# Substitutions in a minibinder against a Halosimplex DUF7344 protein

The target was a DUF7344 domain-containing protein from Halosimplex.

Target sequence: MSRDRGDGLDHPLARLVVRTLLERSDGERGMVLLVNEAARFEAASDGETPDAITLDTVRAELAKEHVPPLESAGVVTYDEDDDTLSLADSERGARIRLAEAAAEAPGESYK

Starting binder sequence: SDEAARRFERRILDGVTDPAQVERAARELLRDFPDLSDATVARIDAIVRRQGTPIGRRAFRLFVRFKEAAERARRR

All structures and binding outcomes described here were computed, and none was measured.

## Mutant 1: Arg65 to Tyr and Glu71 to Gln

With Arg65 to Tyr and Glu71 to Gln, both in the binder's helix 4, predicted binding fell far below that of the starting design, which served as the reference. Arg65 had hydrogen-bonded to the backbone of target Asp46 and rested against target Thr49, while Glu71 had formed salt bridges with target Arg24 and Arg29. The mutant could not be placed reliably on the target. Losing those polar interactions may have hurt, but neither substitution could be blamed alone.

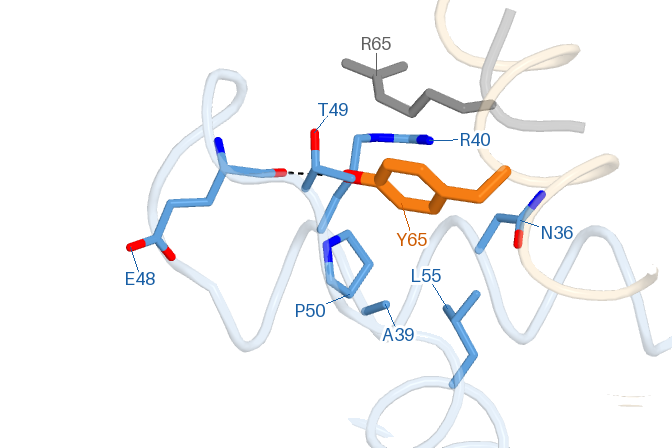
Binder Arg65 to Tyr near target Arg40, Glu48 and Thr49, with the old side chain gray, the new one orange and target residues blue. Here and below, any dashes link polar atoms that lie close in one sampled model; the text follows the consensus of the predictions, so the two can differ.

## Mutant 2: Glu68 to Asp

The Glu68 to Asp mutant's modelled grip on the target was looser than the reference's. On helix 4, Glu68 had formed a salt bridge with target Arg40 while lying near the like charge of target Glu37. Aspartate, one methylene shorter, paired with target Arg29 instead and hydrogen-bonded to target Asn36, still close to Glu37. Binder Arg65 also gained a hydrogen bond to the backbone of target Gly47. The new contacts apparently did not repay the lost bridge in this setting.

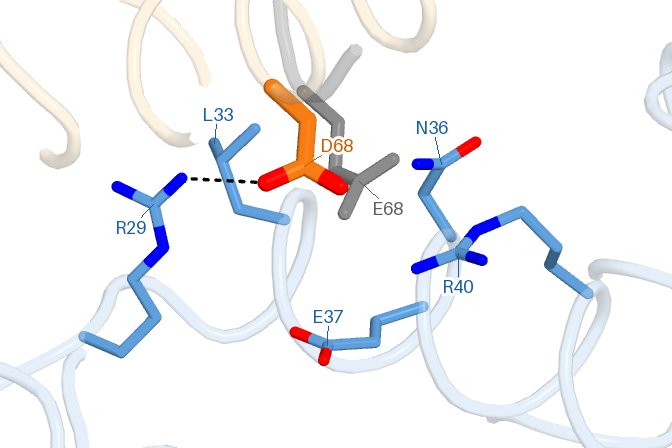
Binder Glu68 to Asp among target Arg29, Asn36, Glu37 and Arg40.

## Mutant 3: Glu68 to Asp and Glu71 to Arg

Given Glu68 to Asp and Glu71 to Arg, the binder was expected to bind far worse, and no dependable bound structure emerged. The drop exceeded that for Asp68 alone, pointing to added harm from Arg71. It put a positive charge where glutamate had paired with target Arg24 and Arg29, so attraction had plausibly become repulsion.

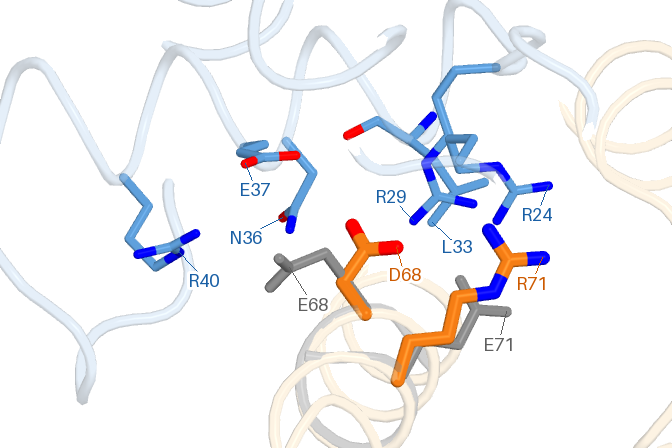
Binder Glu68 to Asp and Glu71 to Arg, overlaid on the reference pose near target Arg24, Arg29, Glu37 and Arg40.

## Mutant 4: Val41 to Gln and Arg61 to His

In the model, binding dropped steeply after Val41 to Gln and Arg61 to His. Val41, on helix 3, had nestled against target Val32 and Leu33, and Arg61, on helix 4, had lain against target Ala52 and Leu55. These nonpolar partners may have been poorly served by a polar amide and a shorter ring. The mutant's placement was uncertain, however, and the two effects could not be separated.

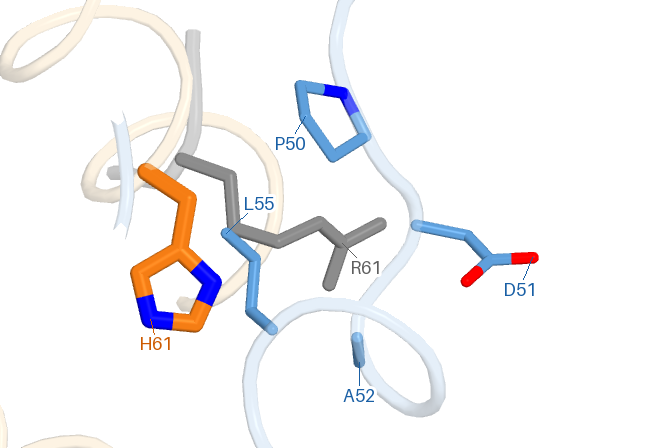
Binder Arg61 to His, overlaid on the reference pose near target Pro50, Asp51, Ala52 and Leu55.

## Mutant 5: Glu68 to Asp and Glu71 to Trp

With Glu68 to Asp and Glu71 to Trp, the predicted grip was about as tight as the reference's. Asp68 again paired with target Arg29. Trp71 gave up the glutamate's salt bridges and spread across target Thr20, Glu23, Arg24 and Arg29, while binder Arg65 shifted from target Thr49 to Arg40.

Since Asp68 alone had been unfavorable, tryptophan appeared to compensate. Charged side chains have hydrocarbon stems on which a broad ring can lie, which may explain how it suited so polar a patch. The starting design remained the reference.

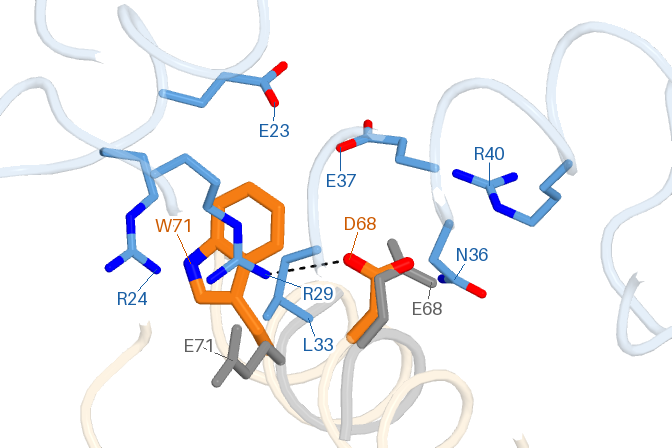
Binder Glu68 to Asp and Glu71 to Trp beside target Glu23, Arg24, Arg29 and Glu37.

## Mutant 6: Arg72 to Ala

Carrying Arg72 to Ala, the binder was predicted to bind much worse, and it found no well-defined position on the target. Arg72, on helix 4, had leaned on target Arg40 despite their shared positive charge. Its packing may have been worth more than the repulsion cost, although that contact hardly explained so large a loss.

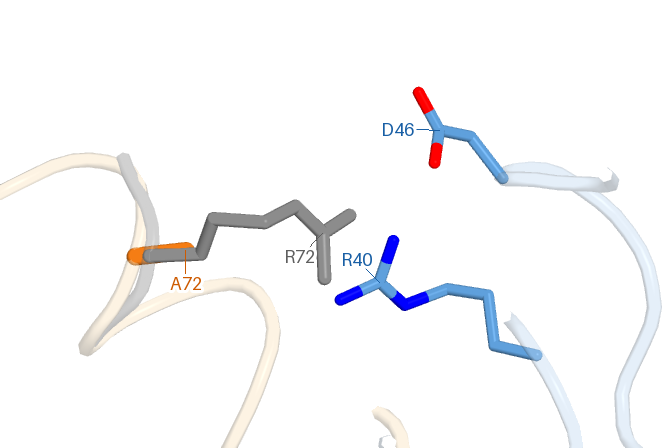
Binder Arg72 to Ala, overlaid on the reference pose near target Arg40 and Asp46.

## Mutant 7: Arg49 to Val and Glu68 to Asp

Computed binding moved sharply downward after Arg49 to Val and Glu68 to Asp, leaving the bound arrangement unclear. Arg49, on helix 3, had formed a salt bridge with target Asp56, which a short, uncharged valine could not make. That probably explained why the pair fared worse than Asp68 alone.

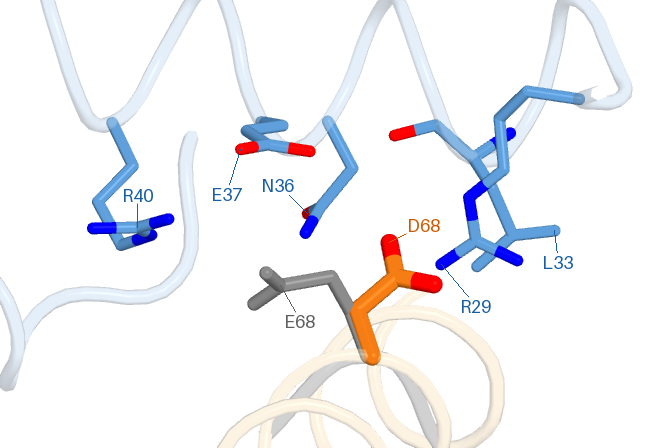
Binder Glu68 to Asp, overlaid on the reference pose near target Arg29, Asn36, Glu37 and Arg40.

## Mutant 8: Arg49 to Lys and Leu62 to Ala

The Arg49 to Lys and Leu62 to Ala mutant had a far looser predicted hold, with no trustworthy structure for the complex. Lysine kept the charge that had attracted target Asp56, though with less reach than arginine. On helix 4, alanine removed most of the side chain that had touched target Thr49. Either change, or both, could have been responsible.

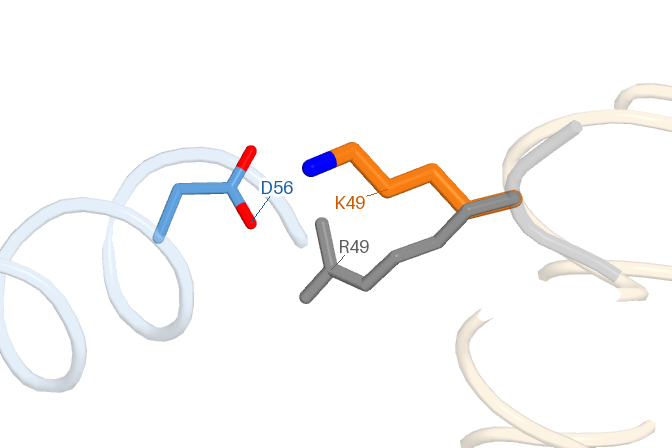
Binder Arg49 to Lys, overlaid on the reference pose beside target Asp56.

## Mutant 9: Ala39 to Lys and Glu71 to Trp

Given Ala39 to Lys and Glu71 to Trp, the binder was expected to bind better. Ala39, on helix 3, had simply touched target Asp82; lysine kept that contact and added a salt bridge. Trp71 lay against target Glu23 and Arg24 in place of the former charge pairing, and binder Arg72 gained a salt bridge to target Glu37.

Both substitutions made chemical sense, but neither had been tried alone, so the credit belonged to the pair. Both were carried forward in the new reference.

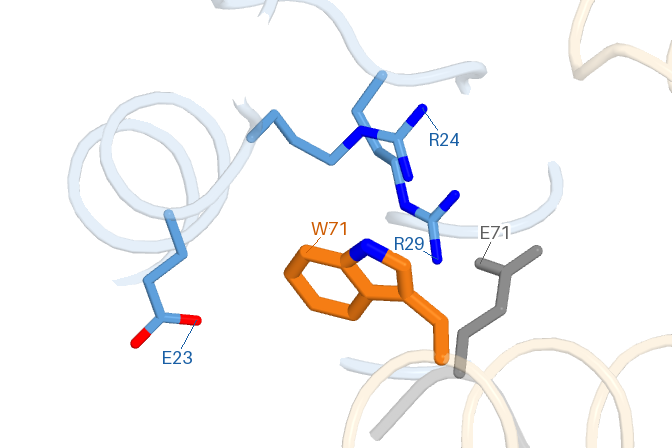
Binder Glu71 to Trp beside target Glu23, Arg24 and Arg29.

## Mutant 10: Arg49 to Asn and Arg76 to Tyr

According to the model, binding declined from the new reference after Arg49 to Asn and Arg76 to Tyr. Asn49 lost the salt bridge to target Asp56 and found no lasting partner. Position 76, at the binder's C-terminal tip, made no persistent target contact with either side chain, so the lost bridge was the likelier cause.

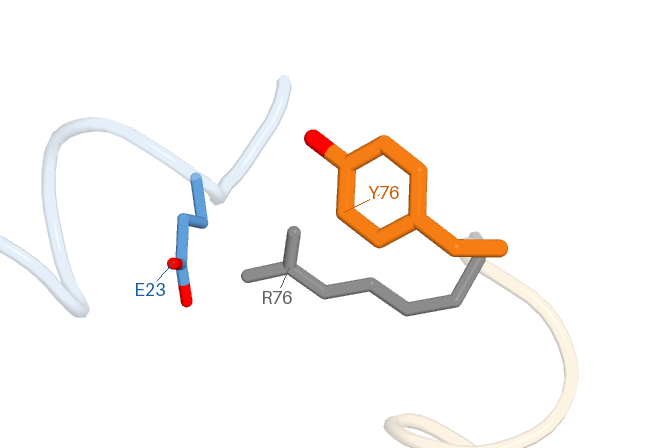
Binder Arg76 to Tyr, shown with target Glu23.

## Mutant 11: Val64 to Asn

The Val64 to Asn mutant's computed grip was far looser, and its position on the target was unresolved. Val64, on helix 4, had fitted against target Val32 and Asn36. Asparagine is similar in size but polar, and burying an amide without good hydrogen-bond partners is costly. The site therefore seemed to need a nonpolar side chain.

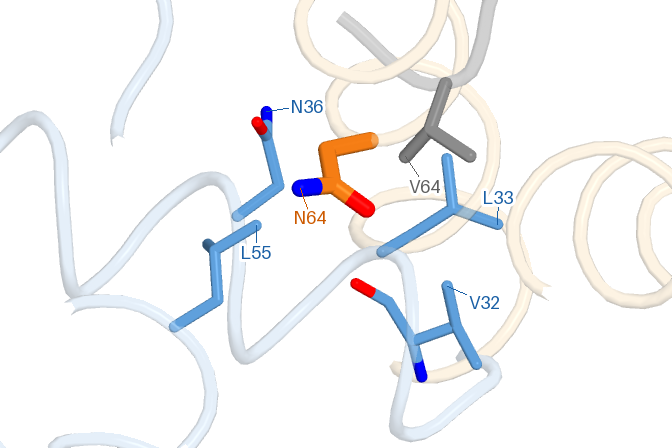
Binder Val64 to Asn, overlaid on the reference pose near target Val32, Leu33, Asn36 and Leu55.

## Mutant 12: Leu62 to Ala

With Leu62 to Ala alone, the binder was predicted to bind far worse and could not be positioned with confidence. Leucine's contact with target Thr49, a loop residue, had looked modest, yet its bulk evidently mattered, perhaps by supporting that loop or the binder's own helices. This substitution might thus have sufficed to cause the loss in mutant 8.

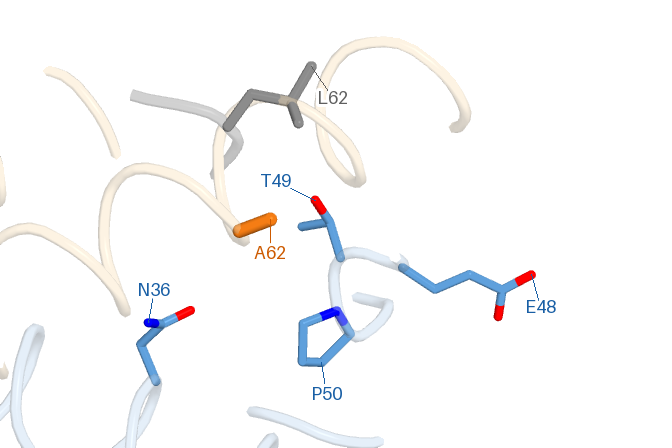
Binder Leu62 to Ala, overlaid on the reference pose near target Glu48, Thr49 and Pro50.

## Mutant 13: Glu68 to Asp alongside Lys39 and Trp71

Modelled binding moved neither clearly up nor down after Glu68 to Asp in this reference. Aspartate again exchanged target Arg40 for Arg29 and hydrogen-bonded to target Asn36, while binder Arg72 lost its bridge to target Glu37. The same substitution had hurt the starting design, so its cost appeared to depend on the rest of the binder. Glu68 was retained.

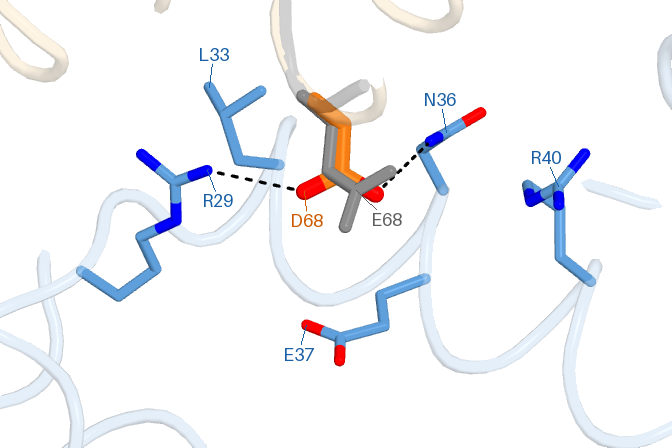
Binder Glu68 to Asp among target Arg29, Leu33, Asn36, Glu37 and Arg40.

## Mutant 14: Arg61 to Tyr and Arg65 to Asn

The Arg61 to Tyr and Arg65 to Asn mutant's predicted hold was much weaker. Tyr61 still touched target Leu55 but no longer Ala52. Asn65 replaced a like-charge encounter with target Arg40 by a hydrogen bond, yet lost the arginine's contacts with target Thr49 and the Glu48 backbone. Binder Glu68 also switched from target Arg40 to Arg29. The long arginines may have been needed to reach the target's loop and adjoining helix, though their separate contributions were unknown.

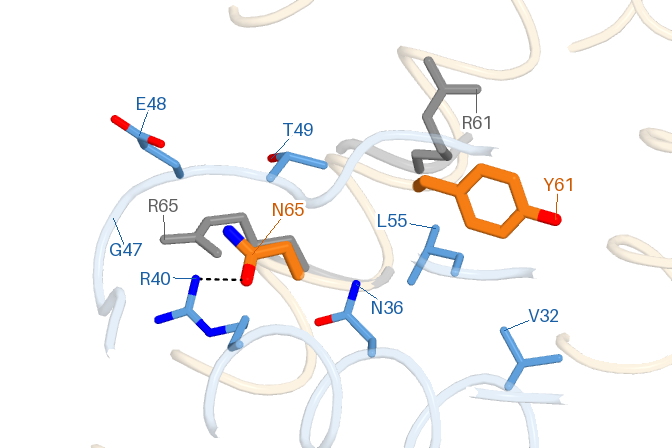
Binder Arg61 to Tyr and Arg65 to Asn near target Arg40, Glu48, Thr49 and Leu55.

## Mutant 15: Arg49 to Met

Given Arg49 to Met, the binder was expected to bind far worse. Methionine, long but uncharged, lost the bridge to target Asp56 and made no stable contact of its own. Binder Arg61 also lost touch with target Ala52. This mutant isolated position 49 and suggested that length could not replace arginine's charged tip.

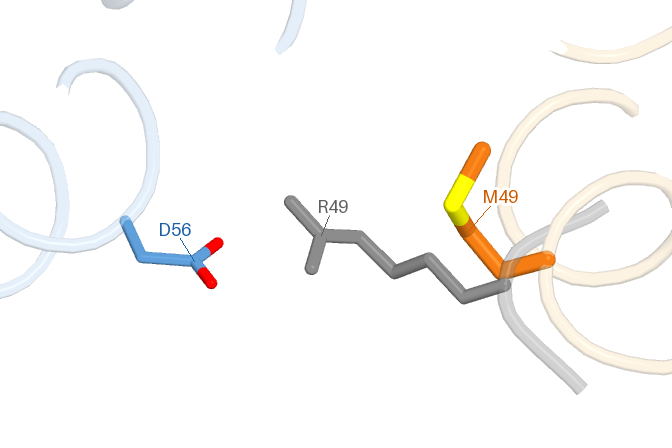
Binder Arg49 to Met beside target Asp56.

## Mutant 16: Lys39 to Tyr

Predicted binding fell a long way after Lys39 to Tyr, and no reliable complex was obtained. Tyrosine could not keep the salt bridge with target Asp82. Uncharged alanine had been tolerated here in the starting design, however, so the ring's bulk may also have contributed.

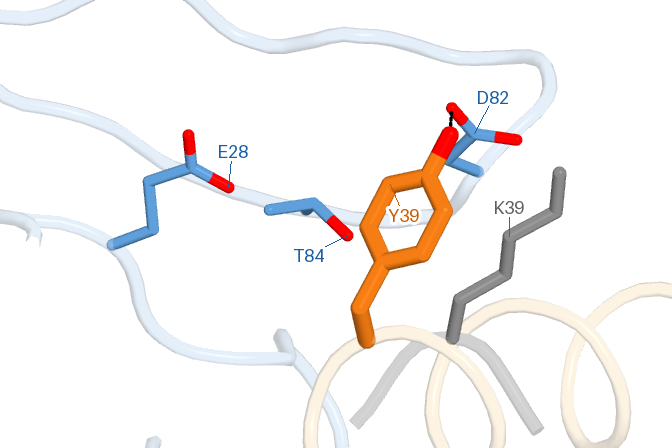
Binder Lys39 to Tyr near target Glu28, Asp82 and Thr84.

## Mutant 17: Glu68 to Gln

The Glu68 to Gln mutant's modelled grip was essentially unchanged. Glutamine gave up the bridge to target Arg40, but hydrogen-bonded to target Arg29 and Glu37 and lay against Leu33 and Glu37. Binder Arg72 also settled against target Arg40. Removing the charge plausibly sacrificed an attraction and relieved a repulsion in similar measure. The substitution was not kept.

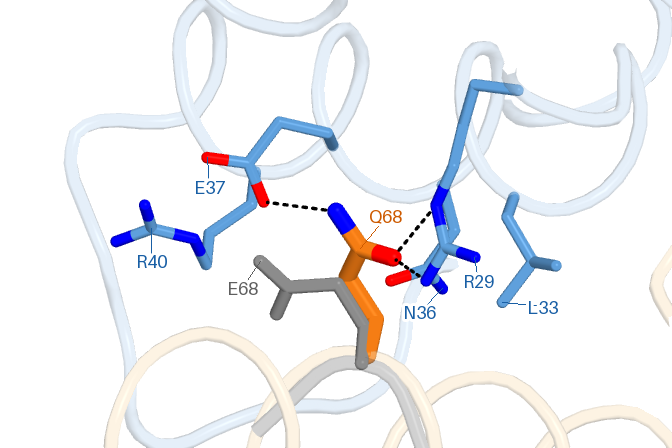
Binder Glu68 to Gln among target Arg29, Leu33, Glu37 and Arg40.

## Mutant 18: Leu62 to Phe

With Leu62 to Phe, the binder was predicted to bind better. Phenylalanine rested on target Thr49 just as leucine had, so no new partner explained the gain. Its larger, flatter surface may have covered that spot more fully, consistent with the large loss for alanine. Phe62 joined Lys39 and Trp71 in the reference.

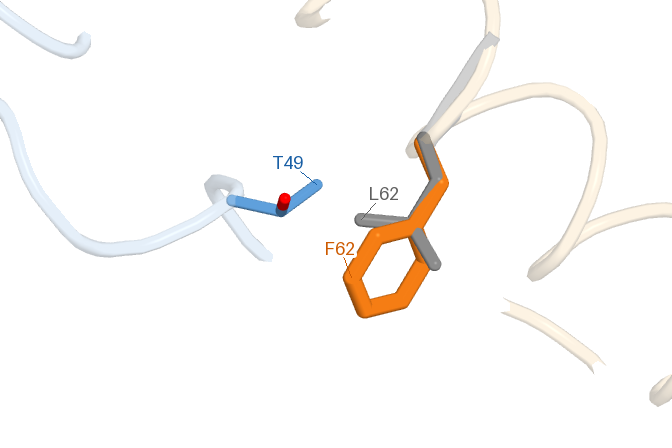
Binder Leu62 to Phe beside target Thr49.

## Mutant 19: Glu68 to Tyr

Per the model, binding dropped far below the reference after Glu68 to Tyr. The ring contacted target Leu33, Asn36, Glu37 and Arg40 and hydrogen-bonded to Glu37, but the Arg40 salt bridge and Asn36 hydrogen bond disappeared.

Helix 3 was disturbed too: binder Asp38 and Val41 lost target Leu33, and binder Ala42 lost target Asp83. Binder Asp45 and Arg49 came near the like charges of target Asp83 and Arg59, respectively, although binder Phe60 gained contact with target Val32. Because neutral glutamine had been tolerated at position 68, the likelier problem was a bulky ring shifting the wider interface. The substitution was dropped.

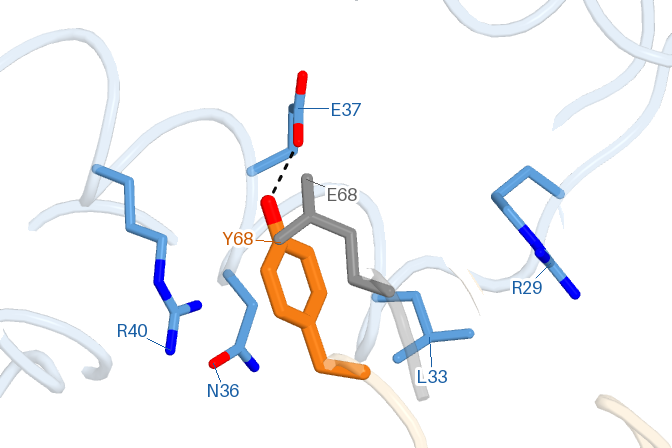
Binder Glu68 to Tyr among target Leu33, Asn36, Glu37 and Arg40.

## The resulting design

The best design overall was mutant 18, carrying Ala39 to Lys, Leu62 to Phe and Glu71 to Trp. It was predicted to bind far better than the starting design, through a confidently modelled interface.

Final binder sequence: SDEAARRFERRILDGVTDPAQVERAARELLRDFPDLSDKTVARIDAIVRRQGTPIGRRAFRFFVRFKEAAWRARRR

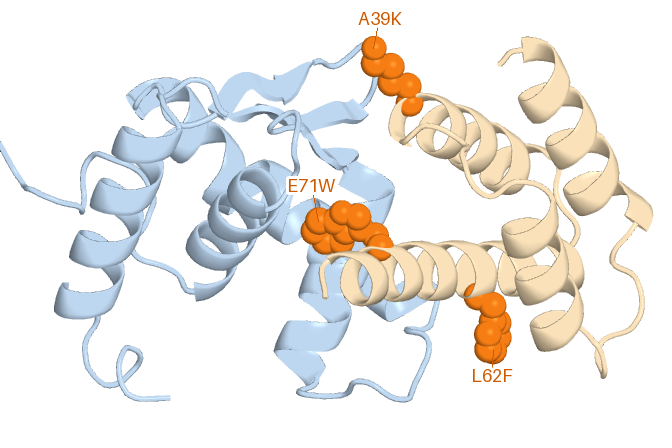
The whole final complex, with the target pale blue, the binder pale orange and side chains that differ from the start as orange spheres.

## What this target wanted from a binder

The predictions favored nonpolar packing by helices 3 and 4, supported by matched charges. Binder Val41 and Val64 covered target Val32 and Leu33. A large hydrophobic residue at binder position 62, with phenylalanine the best tried, met target Thr49, and binder Trp71 lay across target Thr20, Glu23 and Arg24. Binder Arg49 and Lys39 supplied positive partners for target Asp56 and Asp82, respectively.

The favored design also kept long arginines at binder positions 61, 65 and 72, even though the latter two sat near target Arg40. Binder Asp38 and Arg75 paired with target Arg29 and Glu23, but were never varied. Binder position 68 suited a modest polar side chain: glutamate, glutamine or, depending on the background, aspartate.

The predictions argued against trimming binder position 62 or 72 to alanine, making position 64 polar, removing the charge at 49, and placing tyrosine at 39 or 68. A positive charge at binder position 71, facing target Arg24 and Arg29, also appeared unfavorable, though it was tried only alongside Asp68.